Interviewer: Which surface does the binder cover? The target is a Ner winged helix-turn-helix DNA-binding domain-containing protein from Alphaproteobacteria, and the binder is a nanobody.

Target sequence: MARTADMVPAEIRFRLNSKGLTFADVDRAYGLKDGTARKAARQPHIDGELAIAEMLSCSPRELWPSRFGVGGKRLKPQPVKNYTDPPRLSHRQKQRAA

Starting nanobody: QVQLVESGGGSVQAGGSLRLSCAASGTFSSIYIMGWFRQAPGKEREGVAALVTPSGSTYYADSVKGRFTVSLDNAKNTVYLQMNSLKPEDTALYYCAAGAFISRGKLIPSNYKYWGQGTQVTVSA

Here is the predicted structure of the unmutated complex.
């Protein structure tokens, strides 16, 4: 089921943890540079996206719809806004606004 | 280190079924992919099926899709290959393999570090 918004990094971590995995485990399992999976959770990174999605038994589009366009093709180039990290404490910003 | 022991091979007539088992022991927590490979006389070893252990994702050679099923029993550290609708061309020595890395080539033998000794499957016409 395609999401309407990108899964936040904390939820991705939670789902990996439920399988006994960390972002570092994903890097190790796929031979990726340290920090790659964690980076991919926050901004476009094709190798990290593919690794996380496979570990979670889903497609990258299911995790990060904003990185894909109409017809399901990964955007190339990625929108600049996809490289802008949201505040780490976005729930505090929601609490303040609410 | 990881040790792999296959079992369940044998002879069967075409159309029959066999279930192969591969018991893994040792430092299994570092294994992220399990695969089944086969080698027929005079042929290169080829990938048959693979399973990514944390997710359960499966991959199959085109020649076995719809007939073979790979599965994992985490409690027993055992991977299975259910082979249905067997054909004479499935005759081969079948190997279980395990990898510490998940490569794009799930069915490429050189991507697997640990290997069993193999179990023979013979399918007569």
């Amino acid at each position: 089921m395609a999401r309407t918004a990108d899964m936040v990094p904390a939820e991705i971590r939670f789902r990996l943890n439920s399988k006994g995995l960390t972002f570092a485990d994903v890097d190790r399992a796929y031979g990726l540079k340290d920090g790659t999976a964690r980076k991919a959770a926050r901004q476009p990174h094709i190798d990290g996206e593919l690794a996380i999605a496979e570990m979670l038994s889903c497609s990258p589009r299911e995790l990060w719809p904003s990185r894909f366009g109409v017809g399901g093709k990964r955007l190339k180039p990625q929108p600049v806004k996809n490289y802008t990290d949201p505040p780490r404490l976005s729930h505090r910003q929601k609490q303040r606004a609410a | 280190q990881v040790q792999l022991v296959e079992s369940g091979g044998g002879s069967v007539q075409a159309g029959g079924s066999l279930r192969l088992s591969c018991a893994a022991s040792g430092t299994f927590s570092s294994i992220y992919i399990m695969g089944w490979f086969r080698q027929a006389p005079g042929k290169e070893r080829e990938g048959v099926a693979a399973l990514v252990t944390p997710s359960g994702s499966t991959y199959y050679a085109d020649s076995v899709k719809g007939r073979f099923t790979v599965s994992l029993d985490n409690a027993k550290n055992t991977v299975y290959l259910q082979m249905n609708s067997l054909k004479p061309e499935d005759t081969a020595l079948y190997y279980c393999a395990a990898g510490a890395f998940i490569s794009r080539g799930k069915l490429i033998p050189s991507n697997y570090k640990y290997w069993g000794q193999g179990t023979q499957v013979t399918v007569s016409a």

Designer: It covers helical residues Ala29, Tyr30, Glu54 and Met55 of the target, plus its loop residues Leu21, Gly31 and Ser57. Numbering is sequential along each chain, and residues I don't assign to the target are the nanobody's. Every structure and outcome here is a computed prediction, untested by experiment.

Interviewer: Each candidate is compared with the template, the best design so far. Is weaker binding predicted with p.Ser57Asn, in CDR2?

Designer: Yes, weaker binding is predicted. Serine only grazes target Glu54 and Ser57, while asparagine hydrogen-bonds to the backbone of that glutamate. The added bond doesn't explain the loss.

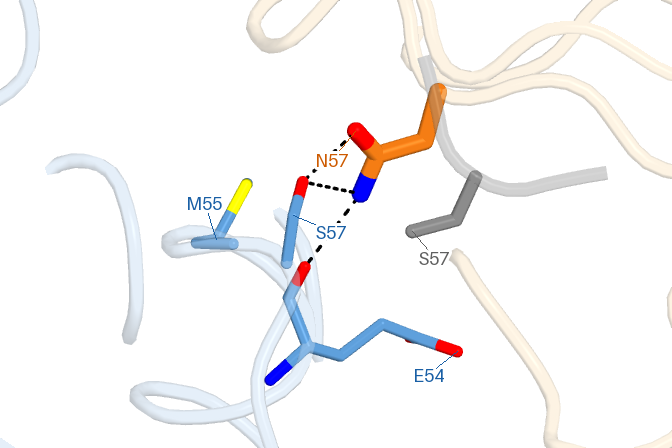
p.Ser57Asn near target Glu54, Met55 and Ser57, with old side chains gray, new ones orange and target residues blue. Throughout, dashed lines are the polar contacts of just the one model drawn; a bond that most other predictions lack is treated as absent in the text.

Interviewer: What is your estimate for p.Pro54Tyr, also in CDR2?

Designer: It weakens binding, by this computed estimate. Proline rests against target Leu21 and Met55, and tyrosine keeps only the leucine. The compact ring probably fits this hydrophobic patch better.

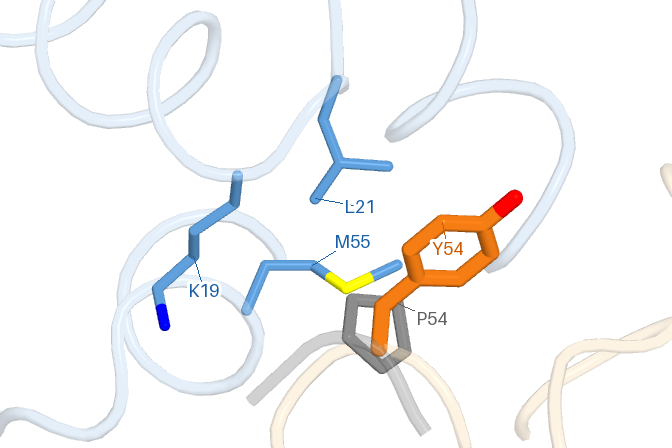
p.Pro54Tyr near target Lys19, Leu21 and Met55.

Interviewer: Would p.Tyr32Asp, p.Pro54Ile and p.Phe101Trp together be a gain or a loss?

Designer: A large predicted loss. In the template, Tyr32 of CDR1 meets target Ala29, Pro54 covers its hydrophobic patch, and Phe101 of CDR3 lies on target Gly31. The candidate has no reliable placement, so I can't single out a cause.

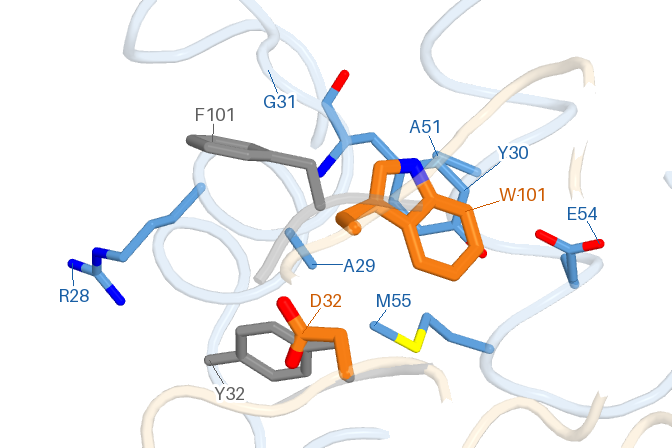
p.Phe101Trp and p.Tyr32Asp laid onto the template's pose, near target Arg28, Ala29 and Gly31.

Interviewer: Is p.Tyr32Gln alone expected to bind less well?

Designer: Yes, that is the prediction. Glutamine still contacts target Ala29, but Ser55 loses its hydrogen bonds to target Glu54 and Ser57. The aromatic ring may help seat the neighbouring loop.

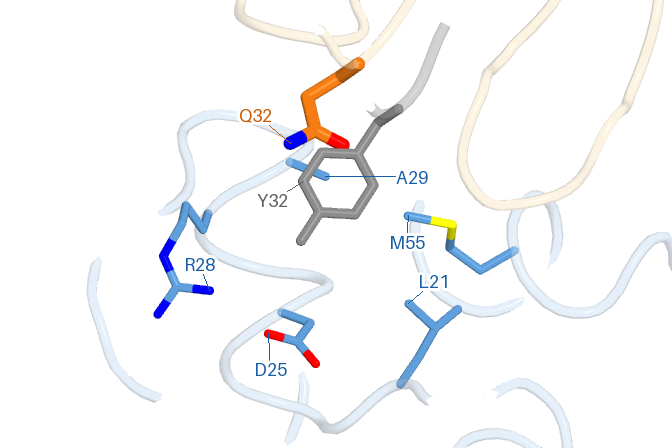
p.Tyr32Gln near target Arg28, Ala29 and Met55.

Interviewer: Does p.Val52Ile with p.Ser57Asn strengthen, weaken or preserve modelled binding?

Designer: It strengthens predicted binding, and this becomes the template. In CDR2, Ile52 packs against target Glu54, which valine hardly reaches. Asn57 hydrogen-bonds to that residue's backbone and to target Ser57, while Ser55 gives up its bonds to both. Since asparagine alone is a loss, isoleucine's extra carbon seems to make the difference, though it isn't tried separately.

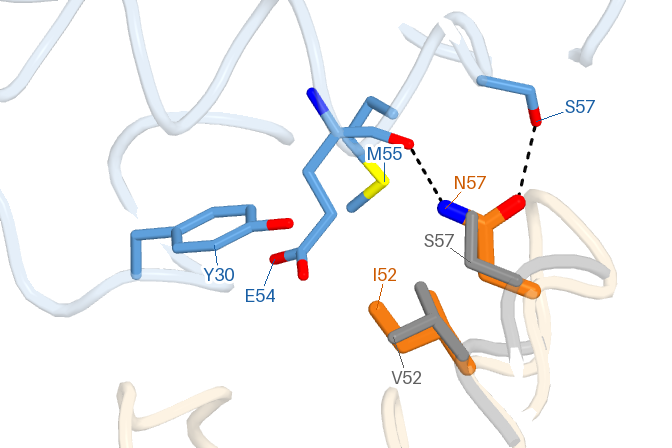
p.Ser57Asn and p.Val52Ile near target Glu54, Met55 and Ser57.

Interviewer: Gain or loss for p.Tyr32Gln, p.Asn57His and p.Phe101Tyr?

Designer: A large loss, as modelled. Gln32 and Tyr101 keep the contacts with target Ala29 and Gly31, but histidine loses asparagine's hydrogen bonds. That may contribute, as may the glutamine, which is unfavorable alone.

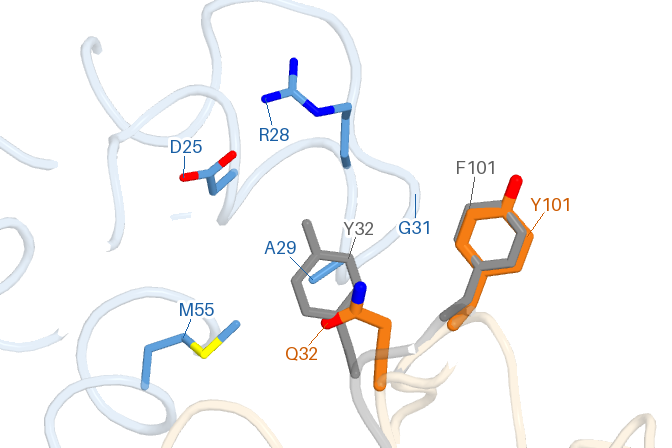
p.Phe101Tyr and p.Tyr32Gln near target Arg28, Ala29 and Gly31.

Interviewer: Would you expect p.Ile52Trp to bind less well?

Designer: Yes, much weaker binding is expected. Isoleucine fits against target Glu54, whereas tryptophan leaves no credible bound arrangement. Its double ring is probably too bulky there.

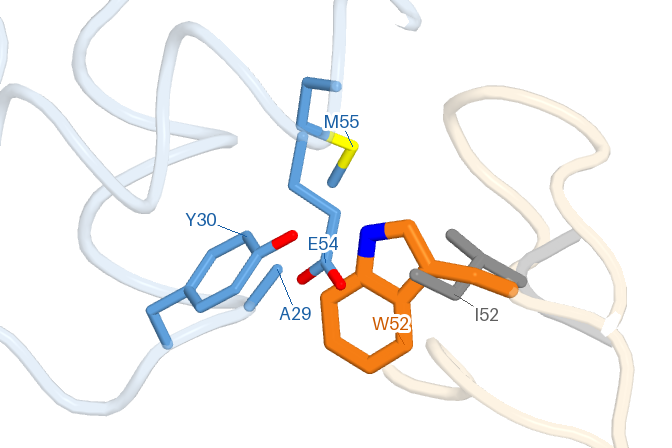
p.Ile52Trp laid onto the template's pose, near target Tyr30, Glu54 and Met55.

Interviewer: What is your estimate for p.Ser55Leu, p.Tyr59Lys and p.Ile102Glu?

Designer: They greatly weaken predicted binding, and the pose becomes uncertain. In the template, Ser55 touches target Met55, Tyr59 hydrogen-bonds to target Glu54, and Ile102 of CDR3 packs against target Ala29 and Tyr30. A charge at that nonpolar spot could be costly, but its effect isn't isolated.

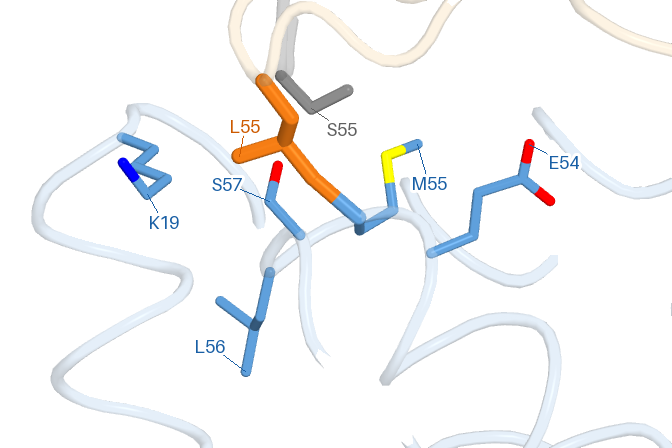
p.Ser55Leu near target Glu54, Met55 and Ser57.

Interviewer: Are p.Tyr32Met, p.Asn57His and p.Arg104Phe a gain or a loss?

Designer: A predicted loss. Met32 stays on target Ala29, and Phe104 reaches target Tyr30 and Leu50, where arginine has no lasting contact. However, the hydrogen bonds at 57 disappear and Phe101 leaves target Gly31. The new packing apparently doesn't compensate.

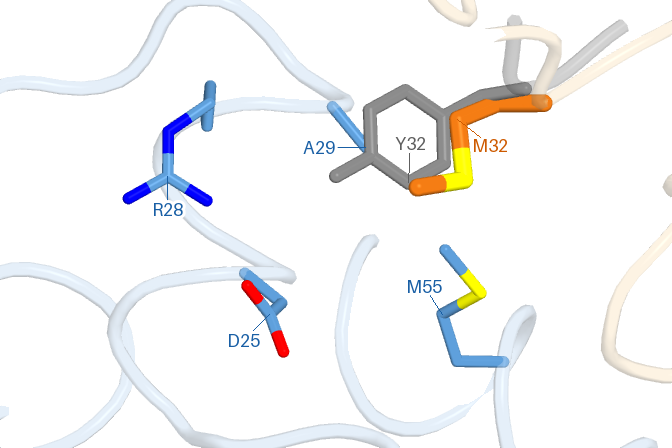
p.Tyr32Met near target Arg28, Ala29 and Met55.

Interviewer: Is weaker binding expected with p.Ile52Leu, p.Ile102Pro and p.Lys106Pro?

Designer: Yes, far weaker binding is predicted, with no dependable pose. Besides altering the packing at 52, this removes the salt bridge from Lys106 to target Glu54. Proline also lacks an amide hydrogen, which could disrupt the backbone bond between residue 102 and target Ala29.

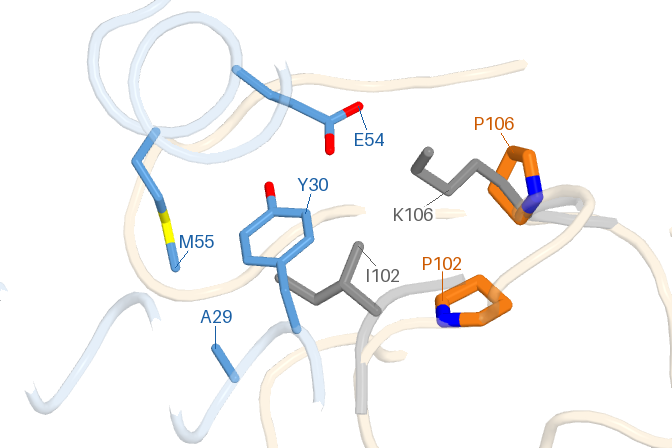
p.Ile102Pro and p.Lys106Pro laid onto the template's pose, near target Ala29, Tyr30 and Glu54.

Interviewer: What does p.Ile102Met do, by your estimate?

Designer: It sharply weakens predicted binding. Methionine retains the backbone bond to target Ala29 and the packing on target Ala29 and Tyr30. Tyr32 even gains contact with target Met55, and Ser55 a bond to target Ser57. The contacts don't explain the drop, though isoleucine's stiffer, branched shape may matter.

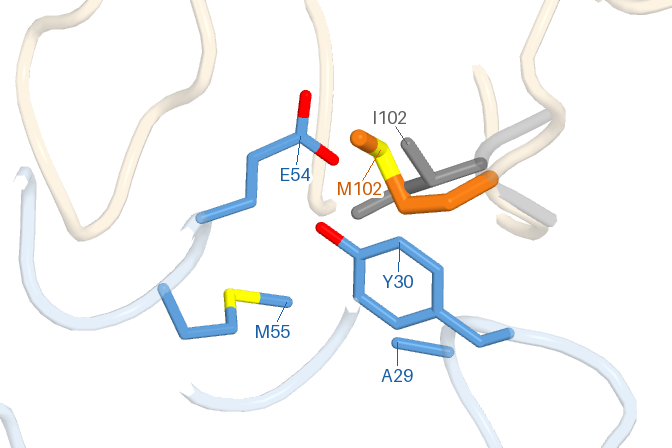
p.Ile102Met near target Ala29, Tyr30 and Met55.

Interviewer: Would p.Ile52Gly with p.Ile102Leu be a gain or a loss?

Designer: A large computed loss, with no convincing complex. Glycine removes the side chain that meets target Glu54, and leucine shifts the branch facing target Ala29 and Tyr30. Either could be responsible.

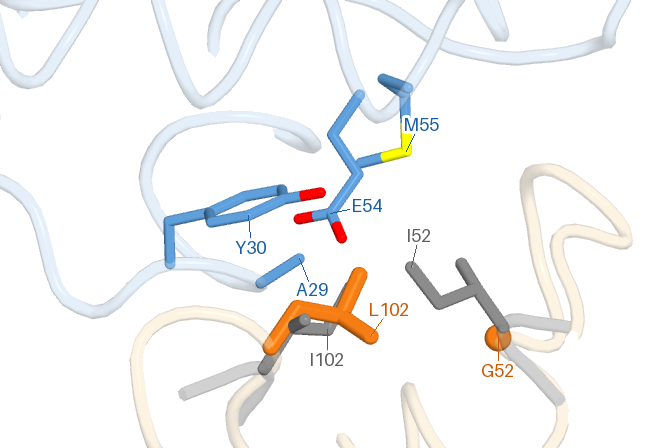
p.Ile102Leu and p.Ile52Gly near target Ala29, Tyr30 and Glu54.

Interviewer: Is p.Tyr32Asn with p.Pro54Val predicted to bind less well?

Designer: Yes, much less well in the prediction, and the placement is unresolved. The rings that cover target Ala29, Leu21 and Met55 are both gone, which plausibly loosens the fit.

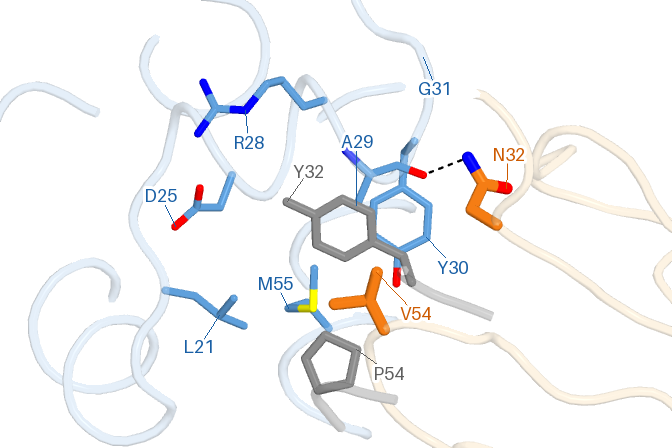
p.Pro54Val and p.Tyr32Asn near target Leu21, Ala29 and Met55.

Interviewer: Does p.Phe101Ile strengthen, weaken or preserve predicted binding?

Designer: It strengthens binding, by this computed estimate, and joins the template. Phenylalanine lies against target Gly31, while isoleucine only brushes the target from Arg28 to Gly31. Those light contacts don't account for the gain, although a smaller, branched residue might suit the loop's shape.

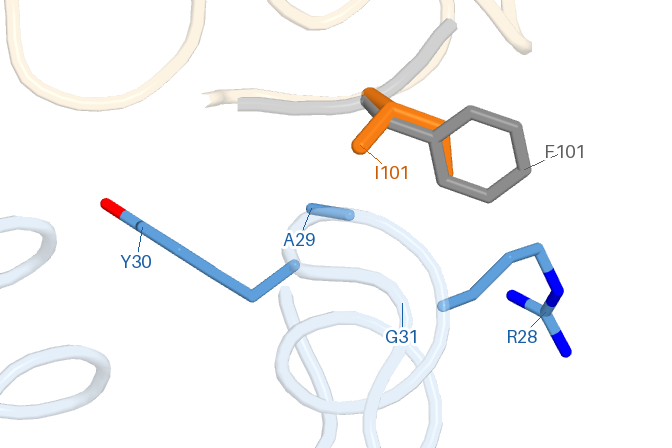
p.Phe101Ile near target Arg28, Ala29, Tyr30 and Gly31.

Interviewer: Gain or loss for p.Ile52Gln with p.Ile101Leu?

Designer: A large predicted loss. Gln52 keeps the packing on target Glu54 and adds a hydrogen bond, while Leu101 no longer skims target Tyr30. Burying a polar amide may cost more than the bond repays, but the replacements can't be separated.

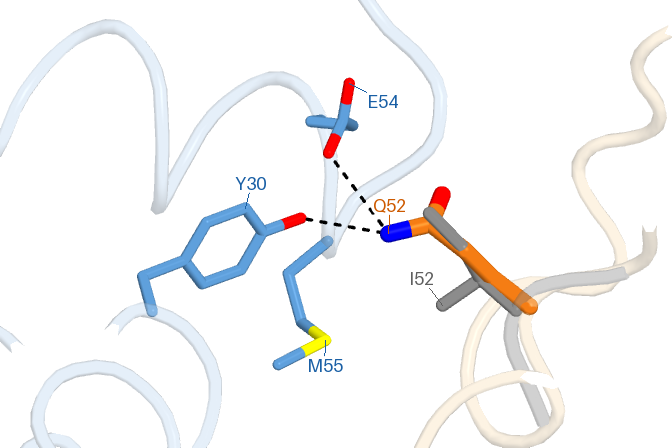
p.Ile52Gln near target Tyr30, Glu54 and Met55.

Interviewer: Would weaker binding be predicted with p.Tyr32His, p.Ile52Leu and p.Tyr59Asn?

Designer: Yes, far weaker binding is expected. His32 and Leu52 maintain the contacts with target Ala29 and Glu54, and Ile101 settles onto target Tyr30. But Asn59 loses tyrosine's hydrogen bond to target Glu54, probably being too short. That is one possible cause.

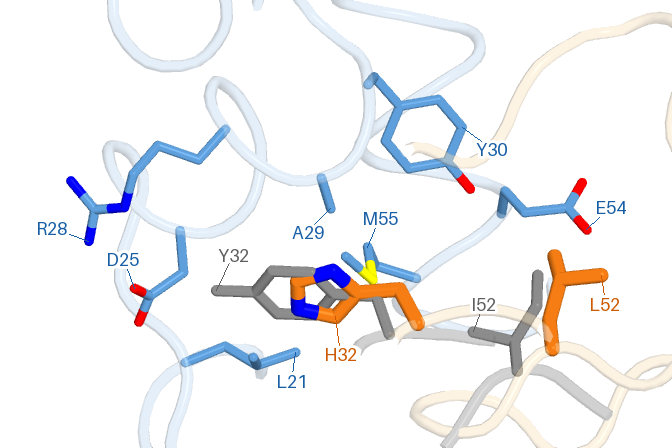
p.Tyr32His and p.Ile52Leu near target Ala29, Glu54 and Met55.

Interviewer: And your estimate for p.Pro54Gly?

Designer: It weakens modelled binding. Proline's packing on target Leu21 and Met55 gives way to faint contact with target Lys19 and Leu21, although Tyr32 gains target Arg28. Like tyrosine here, glycine loses the methionine, suggesting that contact matters.

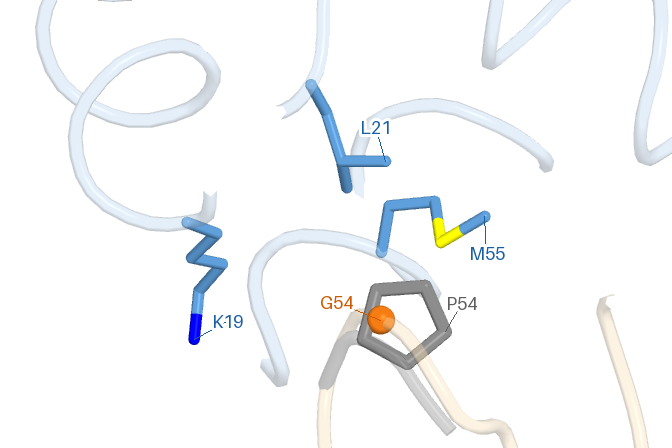
p.Pro54Gly near target Lys19, Leu21 and Met55.

Interviewer: Would p.Tyr32Phe, p.Ala100Glu and p.Gly105Leu be a gain or a loss?

Designer: A predicted gain, so all three are kept. Phe32 extends the packing from target Ala29 to target Arg28 and Met55. In CDR3, Glu100 only grazes target Arg28 and Ala29, as alanine does, and position 105 makes no stable contact either way. The broader aromatic contact is a plausible reason, but no candidate isolates it.

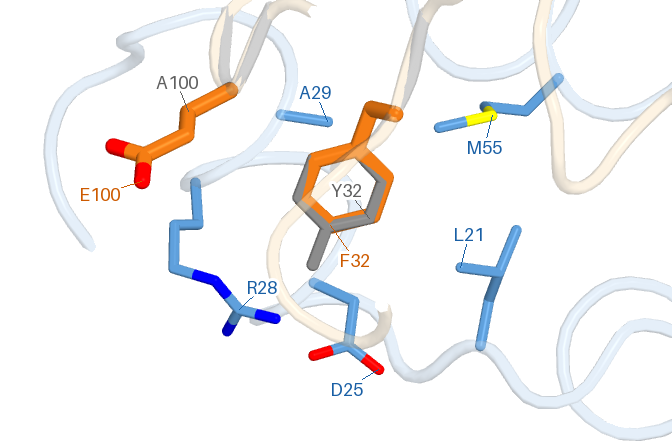
p.Tyr32Phe and p.Ala100Glu near target Arg28, Ala29 and Met55.

Interviewer: Which design is best overall?

Designer: That one, carrying p.Tyr32Phe, p.Val52Ile, p.Ser57Asn, p.Ala100Glu, p.Phe101Ile and p.Gly105Leu. It is predicted to bind far better than the starting nanobody, with a confidently modelled interface.

Final sequence: QVQLVESGGGSVQAGGSLRLSCAASGTFSSIFIMGWFRQAPGKEREGVAALITPSGNTYYADSVKGRFTVSLDNAKNTVYLQMNSLKPEDTALYYCAAGEIISRLKLIPSNYKYWGQGTQVTVSA

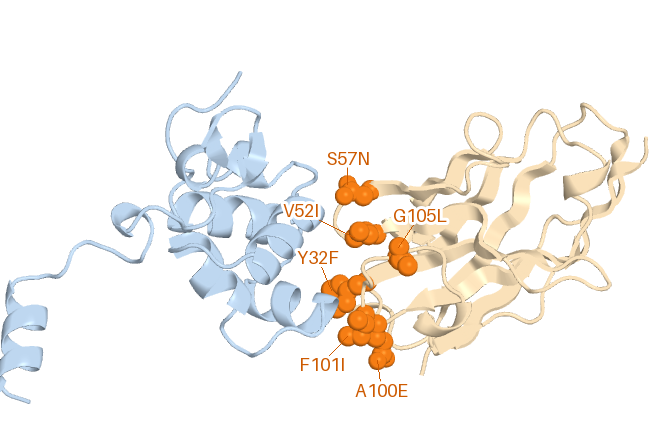
The whole final complex, with the target pale blue, the binder pale orange and side chains that differ from the start as orange spheres.

Interviewer: What does this target want from a binder?

Designer: The predictions favor surrounding target Glu54 with packing from Ile52, hydrogen bonds from Asn57 and Tyr59, and a salt bridge from Lys106. Asparagine helps only in the candidate that pairs it with isoleucine at 52. Around target Met55 and Leu21, they favor Phe32, compact Pro54 and small Ser55. In CDR3, they favor isoleucine at 101, and also at 102, which packs on target Tyr30 and bonds backbone to backbone with target Ala29.

They disfavor tryptophan at 52, tyrosine or glycine at 54, glutamine at 32 and methionine at 102. Extra contacts alone are a poor guide, since several candidates gain them and are still predicted to bind less well.